Client: The target is acylphosphatase from Eubacteriales: MPRYRMVVHGRVQGVGFRWTCLQNAKKNGLTGWVRNRADGAVELEAQGPDEAVAAFSAGIRRGNGYSFIDHIEMRSVAEKPSESAFHVLY

The starting minibinder is: QSLFKKMKKIAEKLAELLAKSGGFFTEEQEKEYKKLMAMLMKLMREAKKQNGGNDDDVVVDMPMPPPNQ

Folding the sequences together gives this model.
Amino acid sequence: MPRYRMVVHGRVQGVGFRWTCLQNAKKNGLTGWVRNRADGAVELEAQGPDEAVAAFSAGIRRGNGYSFIDHIEMRSVAEKPSESAFHVLY
Amino acid sequence: QSLFKKMKKIAEKLAELLAKSGGFFTEEQEKEYKKLMAMLMKLMREAKKQNGGNDDDVVVDMPMPPPNQ
């Protein structure tokens, strides 16, 4: 399964964005994690078929009415084949 | 080379789509966004393979549309 690291910049902390990430990941059958960064960004890893990760990306850009994405940095990373869930980390 | 040109072209199309949407994708725009994103992701993996796994920092800068659209 392909795996991607994403760093989401914008108004993304304190606005329910990680919950939005979790809901979109569950909807699209993805595994991975999401957490706040000290610099105000949100970082995540999402693993699943490219089409499912693309749908996840569309969902988090649609957002929740409170978040605002300025830009996203994205790269391919090594798979974790034994991963079975998507988690919010602290 | 030509792989990075393809990635840049797709990133430009994504930026155009985001600008036209005004923050709300139509059903057709969302399908196009997902298609372009999936193509870009495949190219990112291919670029990583060509560089022996050293292509960790391919940054795709995908801005949001202006807030007043």

Consultant: Every structure and binding outcome here is a computed prediction, with no experiment behind it.

Client: How do the binder substitutions L18V, K42P and D56E affect binding strength?

Consultant: Predicted strength is about the same, so the starting design remains the reference for comparison. In the binder's first helix, V18 rests against target R61 as leucine does. Positions 42 and 56 only graze the target before and after, which may explain the tolerance.

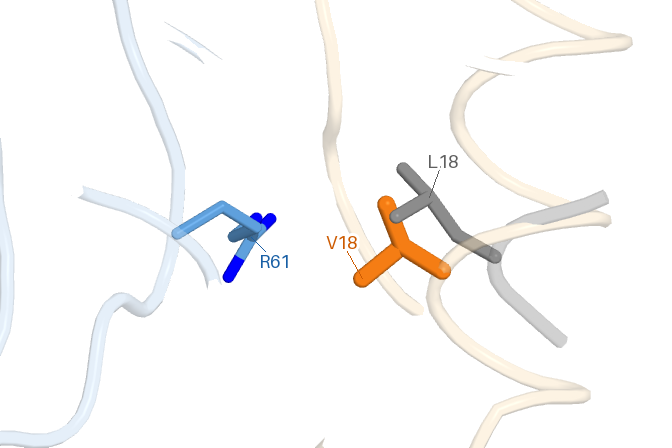
L18V is shown by target R61, with the old side chain gray, the new one orange and the target's residues blue. Here and below, any dashes link polar atoms that lie close in one sampled model; only those that persist from model to model count as bonds in the text.

Client: True or false: K34R, M37Q and R45H would boost affinity.

Consultant: False; predicted affinity falls sharply. In the reference, these second-helix residues all engage the target: K34 meets A54 and A55, M37 meets A54 and M74, and R45 hydrogen-bonds to Y4 and forms a salt bridge with D50. The variant has no reliable binding arrangement, so the damage cannot be traced to one substitution.

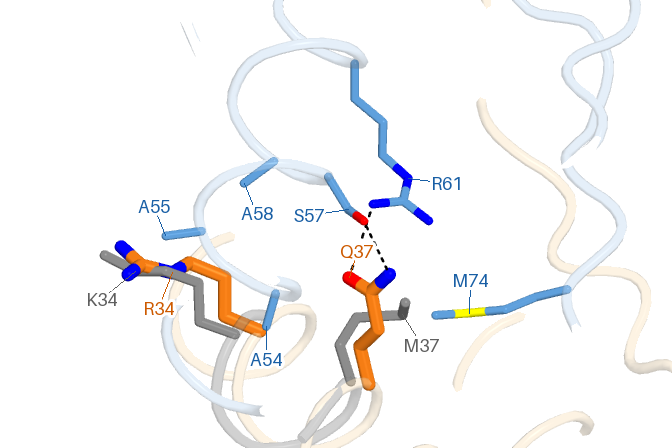
K34R and M37Q are shown with target A54, A55, A58 and M74.

Client: Is the variant with E27D, A38T and M41L affinity-enhancing, affinity-reducing or neutral?

Consultant: Affinity-enhancing in the prediction, and it becomes the reference. In the second helix, T38 reaches target E51, where alanine only brushes D50 and A54. L41 keeps methionine's contacts with target Y4, D50 and V53 but gives up A54 and M74. Position 27 stays out of the interface. Threonine's extra bulk may help, though its share is not isolated.

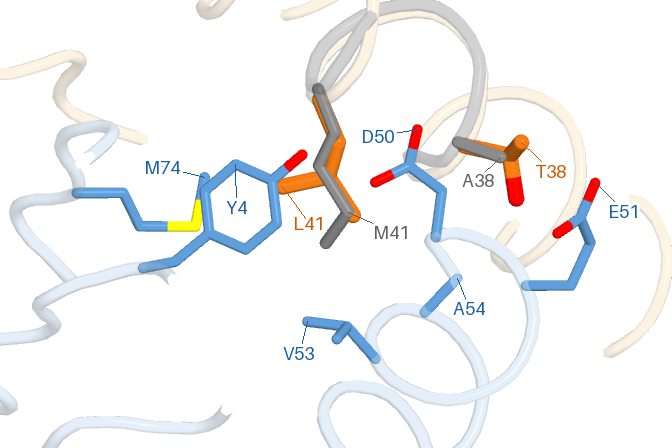
M41L and A38T are shown with target Y4, D50, E51 and V53.

Client: Verdict on M37Y, R45K and V58I?

Consultant: Strongly detrimental, as modelled. K45 keeps the salt bridge to target D50 but loses arginine's contacts with P2 and Y4, suggesting that charge alone is insufficient. Binder positions 58 and 60 also lose backbone hydrogen bonds to target M74 and I72. Y37 adds a contact with target S57, apparently too little to compensate.

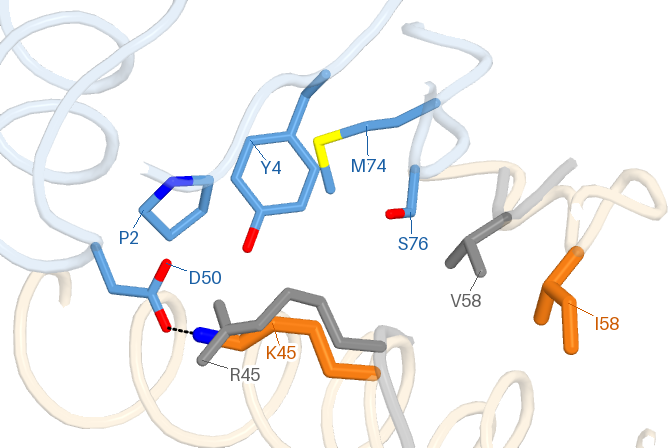
R45K and V58I are shown with target P2, Y4, D50 and M74.

Client: What do A11I, K34I and M44V do to binding strength?

Consultant: Computed strength is essentially unaffected, and the reference stays. I34 still lies against target A54 and A55, though no longer A58, so a hydrocarbon chain may be all those alanines need. V44 keeps target R75 and trades M74 for S76. Position 11 has no lasting contact either way.

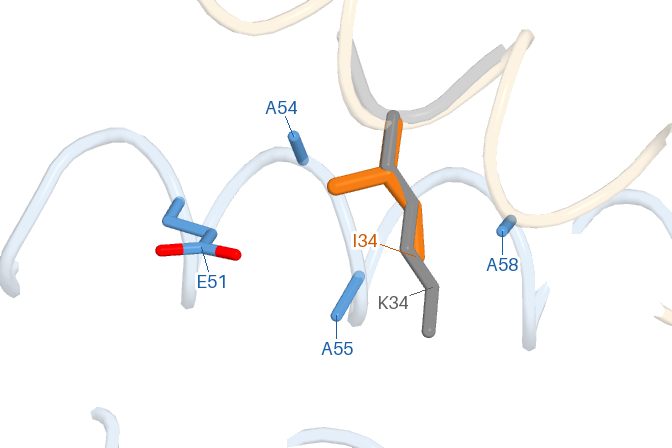
K34I is shown with target E51, A54, A55 and A58.

Client: True or false: Y33F, L41E and P65A would raise affinity.

Consultant: True, predicted affinity goes up, and this is the new reference. F33 loses tyrosine's hydrogen bond to target S57, but its ring still covers S57, A58 and R61. E41 adds contact with target M74 and hydrogen bonds to Y4 and the A54 backbone, despite lying near the like-charged D50.

In the binder's tail, where proline has no steady contact, A65 meets target F68 and makes a backbone hydrogen bond with D70. Alanine has the backbone NH that proline lacks, which may help, but the three substitutions cannot be separated.

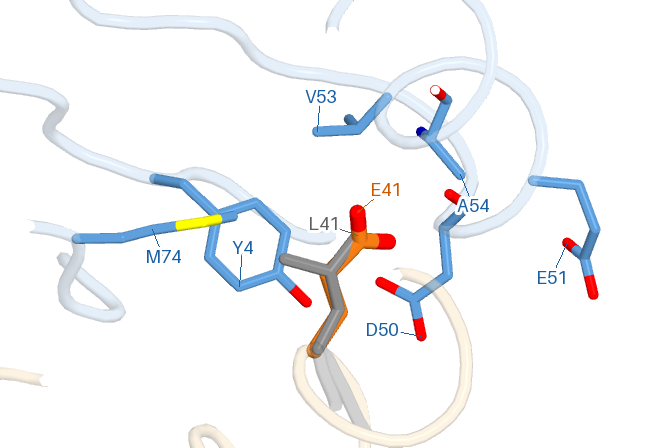
L41E is shown with target Y4, D50, V53, A54 and M74.

Client: How would you classify F33I, D55A and D61E?

Consultant: Strongly affinity-reducing, by prediction. I33 retains only target A58, losing S57 and R61, probably because a short branched chain cannot span what a ring covers. In the binder's loop, A55 forfeits the salt bridge to target R75. E61 gains a hydrogen bond to target H71 without rescuing the variant.

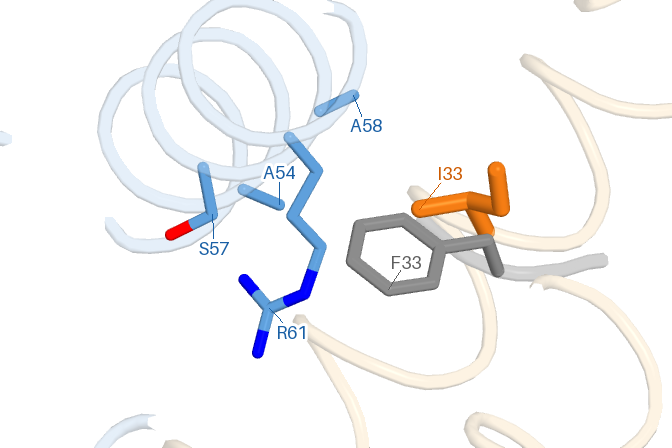
F33I is shown with target A54, S57, A58 and R61.

Client: Your verdict on E30N, F33Y and A65K?

Consultant: Predicted to be highly detrimental, with no dependable placement on the target. Asparagine lacks the charge that E30 pairs with target R62, and lysine puts a long, charged chain where A65 meets target F68. Either could matter. Tyrosine at 33 is accommodated in earlier designs, so it seems a less likely cause.

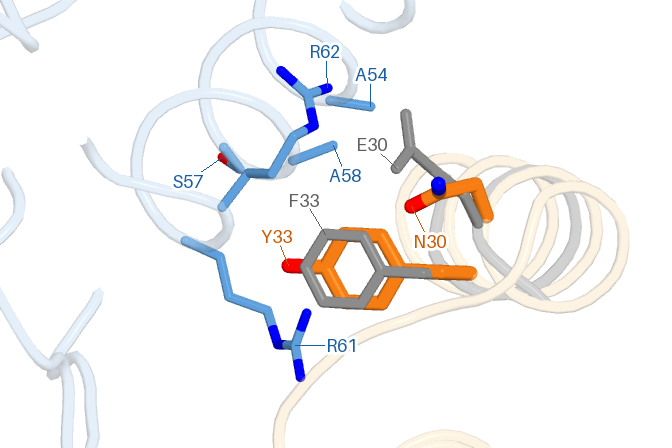
F33Y and E30N are overlaid on the reference's pose by target S57, A58, R61 and R62.

Client: What is the impact of F25L, M44V and D61T?

Consultant: Predicted binding strength increases, and the variant becomes the reference. In the binder's strand, D61 sits close to the negatively charged target E73; T61 removes that pairing and lies against target H71. Nearby, binder V59 and V60 gain contacts with target E73 and M74. L25 keeps target R61, while V44 keeps Y4 but releases M74 and R75. Relief of repulsion is a plausible, unproven explanation.

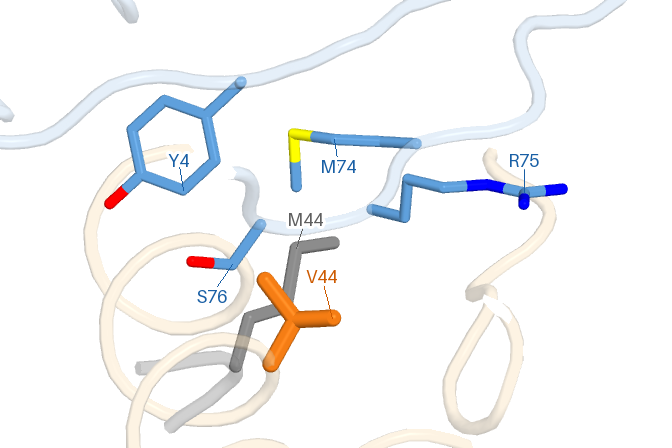
M44V is shown with target Y4, M74, R75 and S76.

Client: True or false: S2I, E41L and V44I would improve affinity.

Consultant: False; expected affinity goes down. L41 preserves most of glutamate's contacts but loses the hydrogen bond to the backbone of target A54. I44 shifts from target Y4 to M74, R75 and S76, and position 2 stays uninvolved. Binder V59, V60 and M62 lose packing along target I72 to M74, so the cost may lie in a looser fit there.

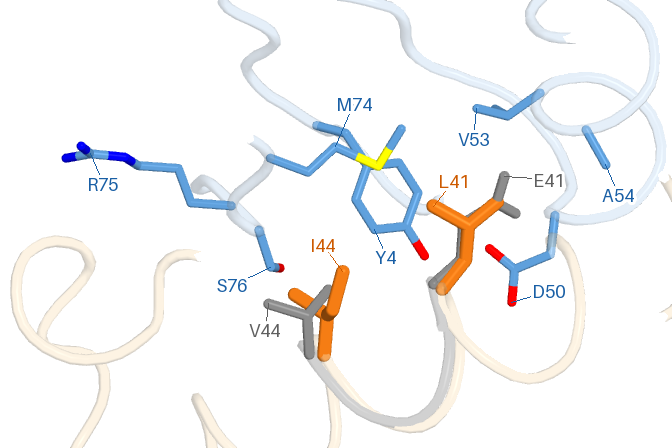
E41L and V44I are shown with target Y4, D50, A54, M74, R75 and S76.

Client: Where do you place E30W, E41A and V59Q: enhancing, reducing or neutral?

Consultant: Neutral in the prediction, so they are not carried forward. W30 replaces the salt bridge to target R62 with packing across A58, R61 and R62. A41 keeps only target Y4 but no longer puts a negative charge by D50. Q59 holds target R75 and loses E73. Gains and losses may cancel.

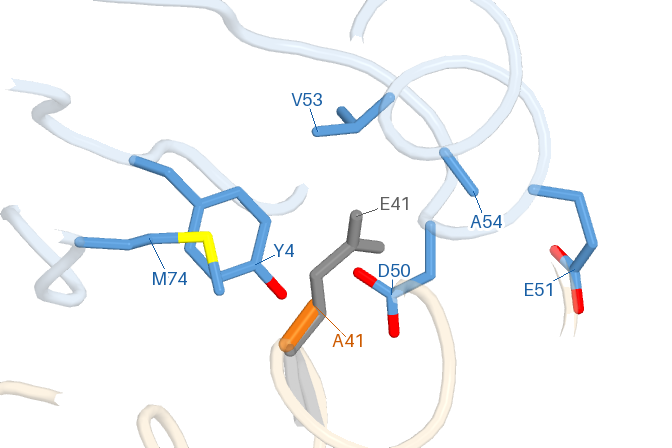
E41A is shown with target Y4, D50, V53, A54 and M74.

Client: Verdict on L18K, E41K and V59S?

Consultant: Severely detrimental in the model, which finds no convincing complex. K41 reverses the charge of a residue nestled among target Y4, D50, V53 and M74, and S59 removes a hydrophobic group lying against target E73 and R75. K18 could bring a positive charge near target R61. Which matters most is unclear.

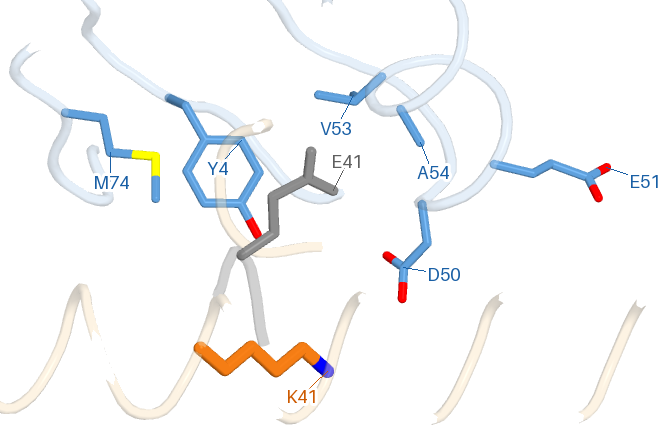
E41K is shown with target Y4, D50, E51, V53 and M74.

Client: How does binding strength respond to L25N, L40I and R45H?

Consultant: It is predicted to drop steeply, and the binder's position becomes uncertain. Histidine is shorter than arginine and mostly uncharged, so it probably cannot reproduce R45's links to target Y4 and D50. However, N25 also makes a hydrophobic contact with target R61 polar. The replaced L40 only skims target M74.

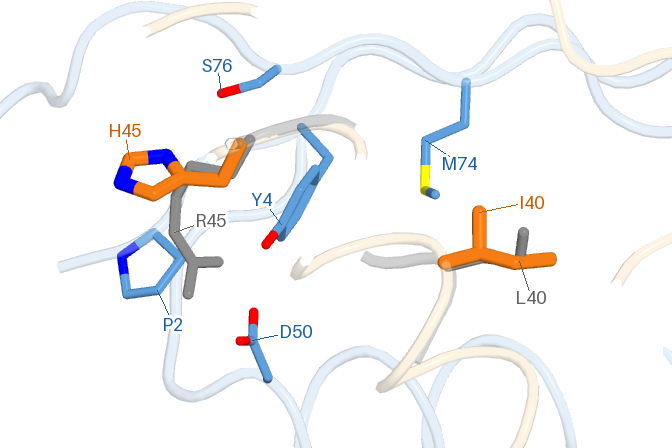
R45H and L40I are overlaid on the reference's pose by target P2, Y4, D50 and M74.

Client: True or false: V44Y, K48W and D55E would strengthen binding.

Consultant: False; computed affinity is far lower, with no trustworthy bound structure. In the reference, V44 touches target Y4, K48 hydrogen-bonds to the backbone of target S76, and D55 is peripheral. Two large rings may crowd this end of the second helix.

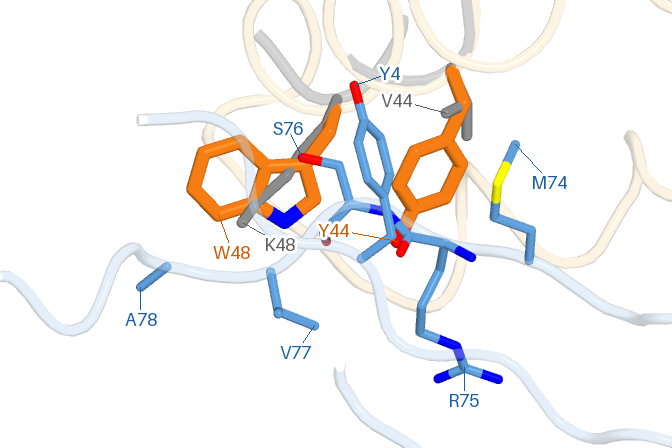
V44Y and K48W are overlaid on the reference's pose by target Y4, M74, R75 and S76.

Client: Classify the variant with L25R, D56V and V58L.

Consultant: Predicted to be strongly affinity-reducing, with no settled binding mode. R25 puts a positive charge where leucine leans on target R61, and V56 cannot form aspartate's salt bridge with target R75. Both loop substitutions plausibly suit those arginines poorly. The reference's V58 makes only glancing contact.

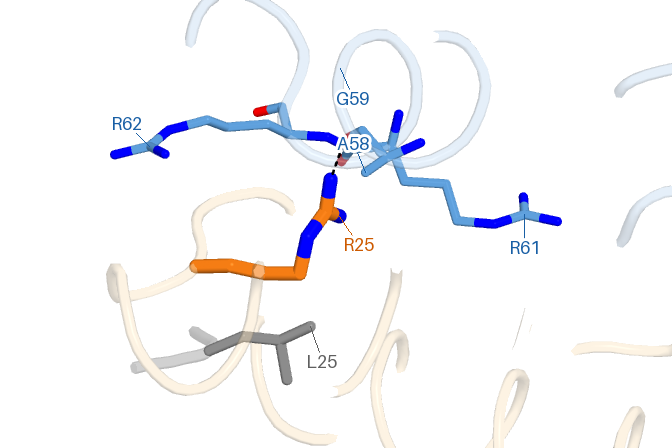
L25R is shown with target A58, G59, R61 and R62.

Client: And the verdict on E30D, V59A and A65D?

Consultant: Very detrimental by prediction, and the complex is too uncertain to read new contacts from. D30 may be too short for glutamate's salt bridge to target R62. A59 offers less surface to target E73 and R75, and D65 brings a charge to the contact with target F68.

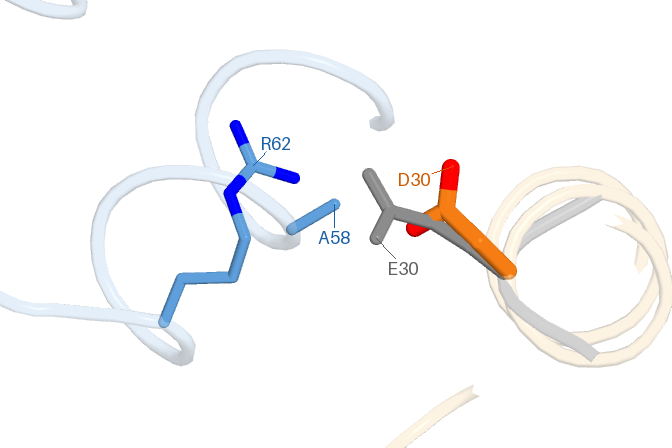
E30D is overlaid on the reference's pose by target A58 and R62.

Client: What effect do F33I, L40A and R45M have on binding strength?

Consultant: Modelled strength decreases greatly, and no credible docking emerges. I33 removes the ring against target A58 and R61, while M45 lacks the charged group that links arginine to target D50 and Y4. These seem likelier causes than trimming L40, which hardly reaches target M74.

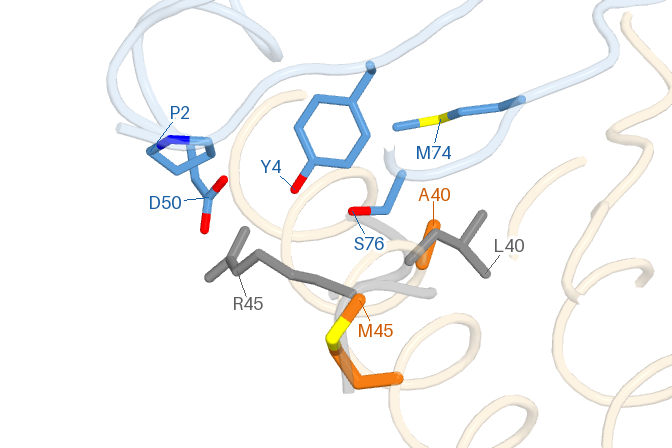
R45M and L40A are shown with target P2, Y4, D50, M74 and S76.

Client: Which design comes out best overall?

Consultant: The one carrying F25L, E27D, Y33F, A38T, M41E (by way of leucine), M44V, D61T and P65A. It is predicted to bind far better than the start, with a confidently modelled interface: QSLFKKMKKIAEKLAELLAKSGGFLTDEQEKEFKKLMTMLEKLVREAKKQNGGNDDDVVVTMPMAPPNQ

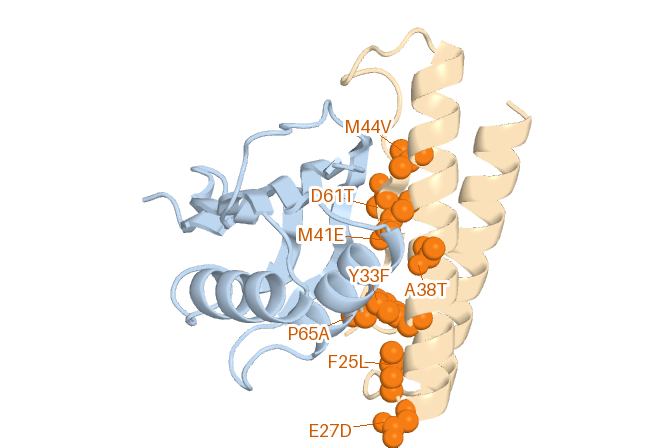
The final complex is shown with the target pale blue, the binder pale orange and side chains that differ from the start as orange spheres.

Client: What does this target want from a binder?

Consultant: The predictions favor the binder's second helix lying across the target's helix, and a short strand pairing through its backbone with target I72 and M74. Since the substitutions come in groups, preferences at single positions are inferences.

On the binder's helix, they favor an aromatic ring at 33 against target A58 and R61, and arginine at 45 for target Y4 and D50. Every variant lacking either fares far worse. Glutamate at 30 suits target R62, with tryptophan tolerated. Position 41 accepts glutamate, leucine or alanine depending on its company, and valine suffices at 44.

Beyond the helix, they favor a hydrophobic residue at 25 by target R61, an acidic loop residue near target R75, uncharged threonine at 61 by target H71 and E73, and alanine at 65 by target F68. They disfavor variants that add positive charge at binder positions 18, 25 or 41, put large rings at 44 and 48 together, or place a charge at 65.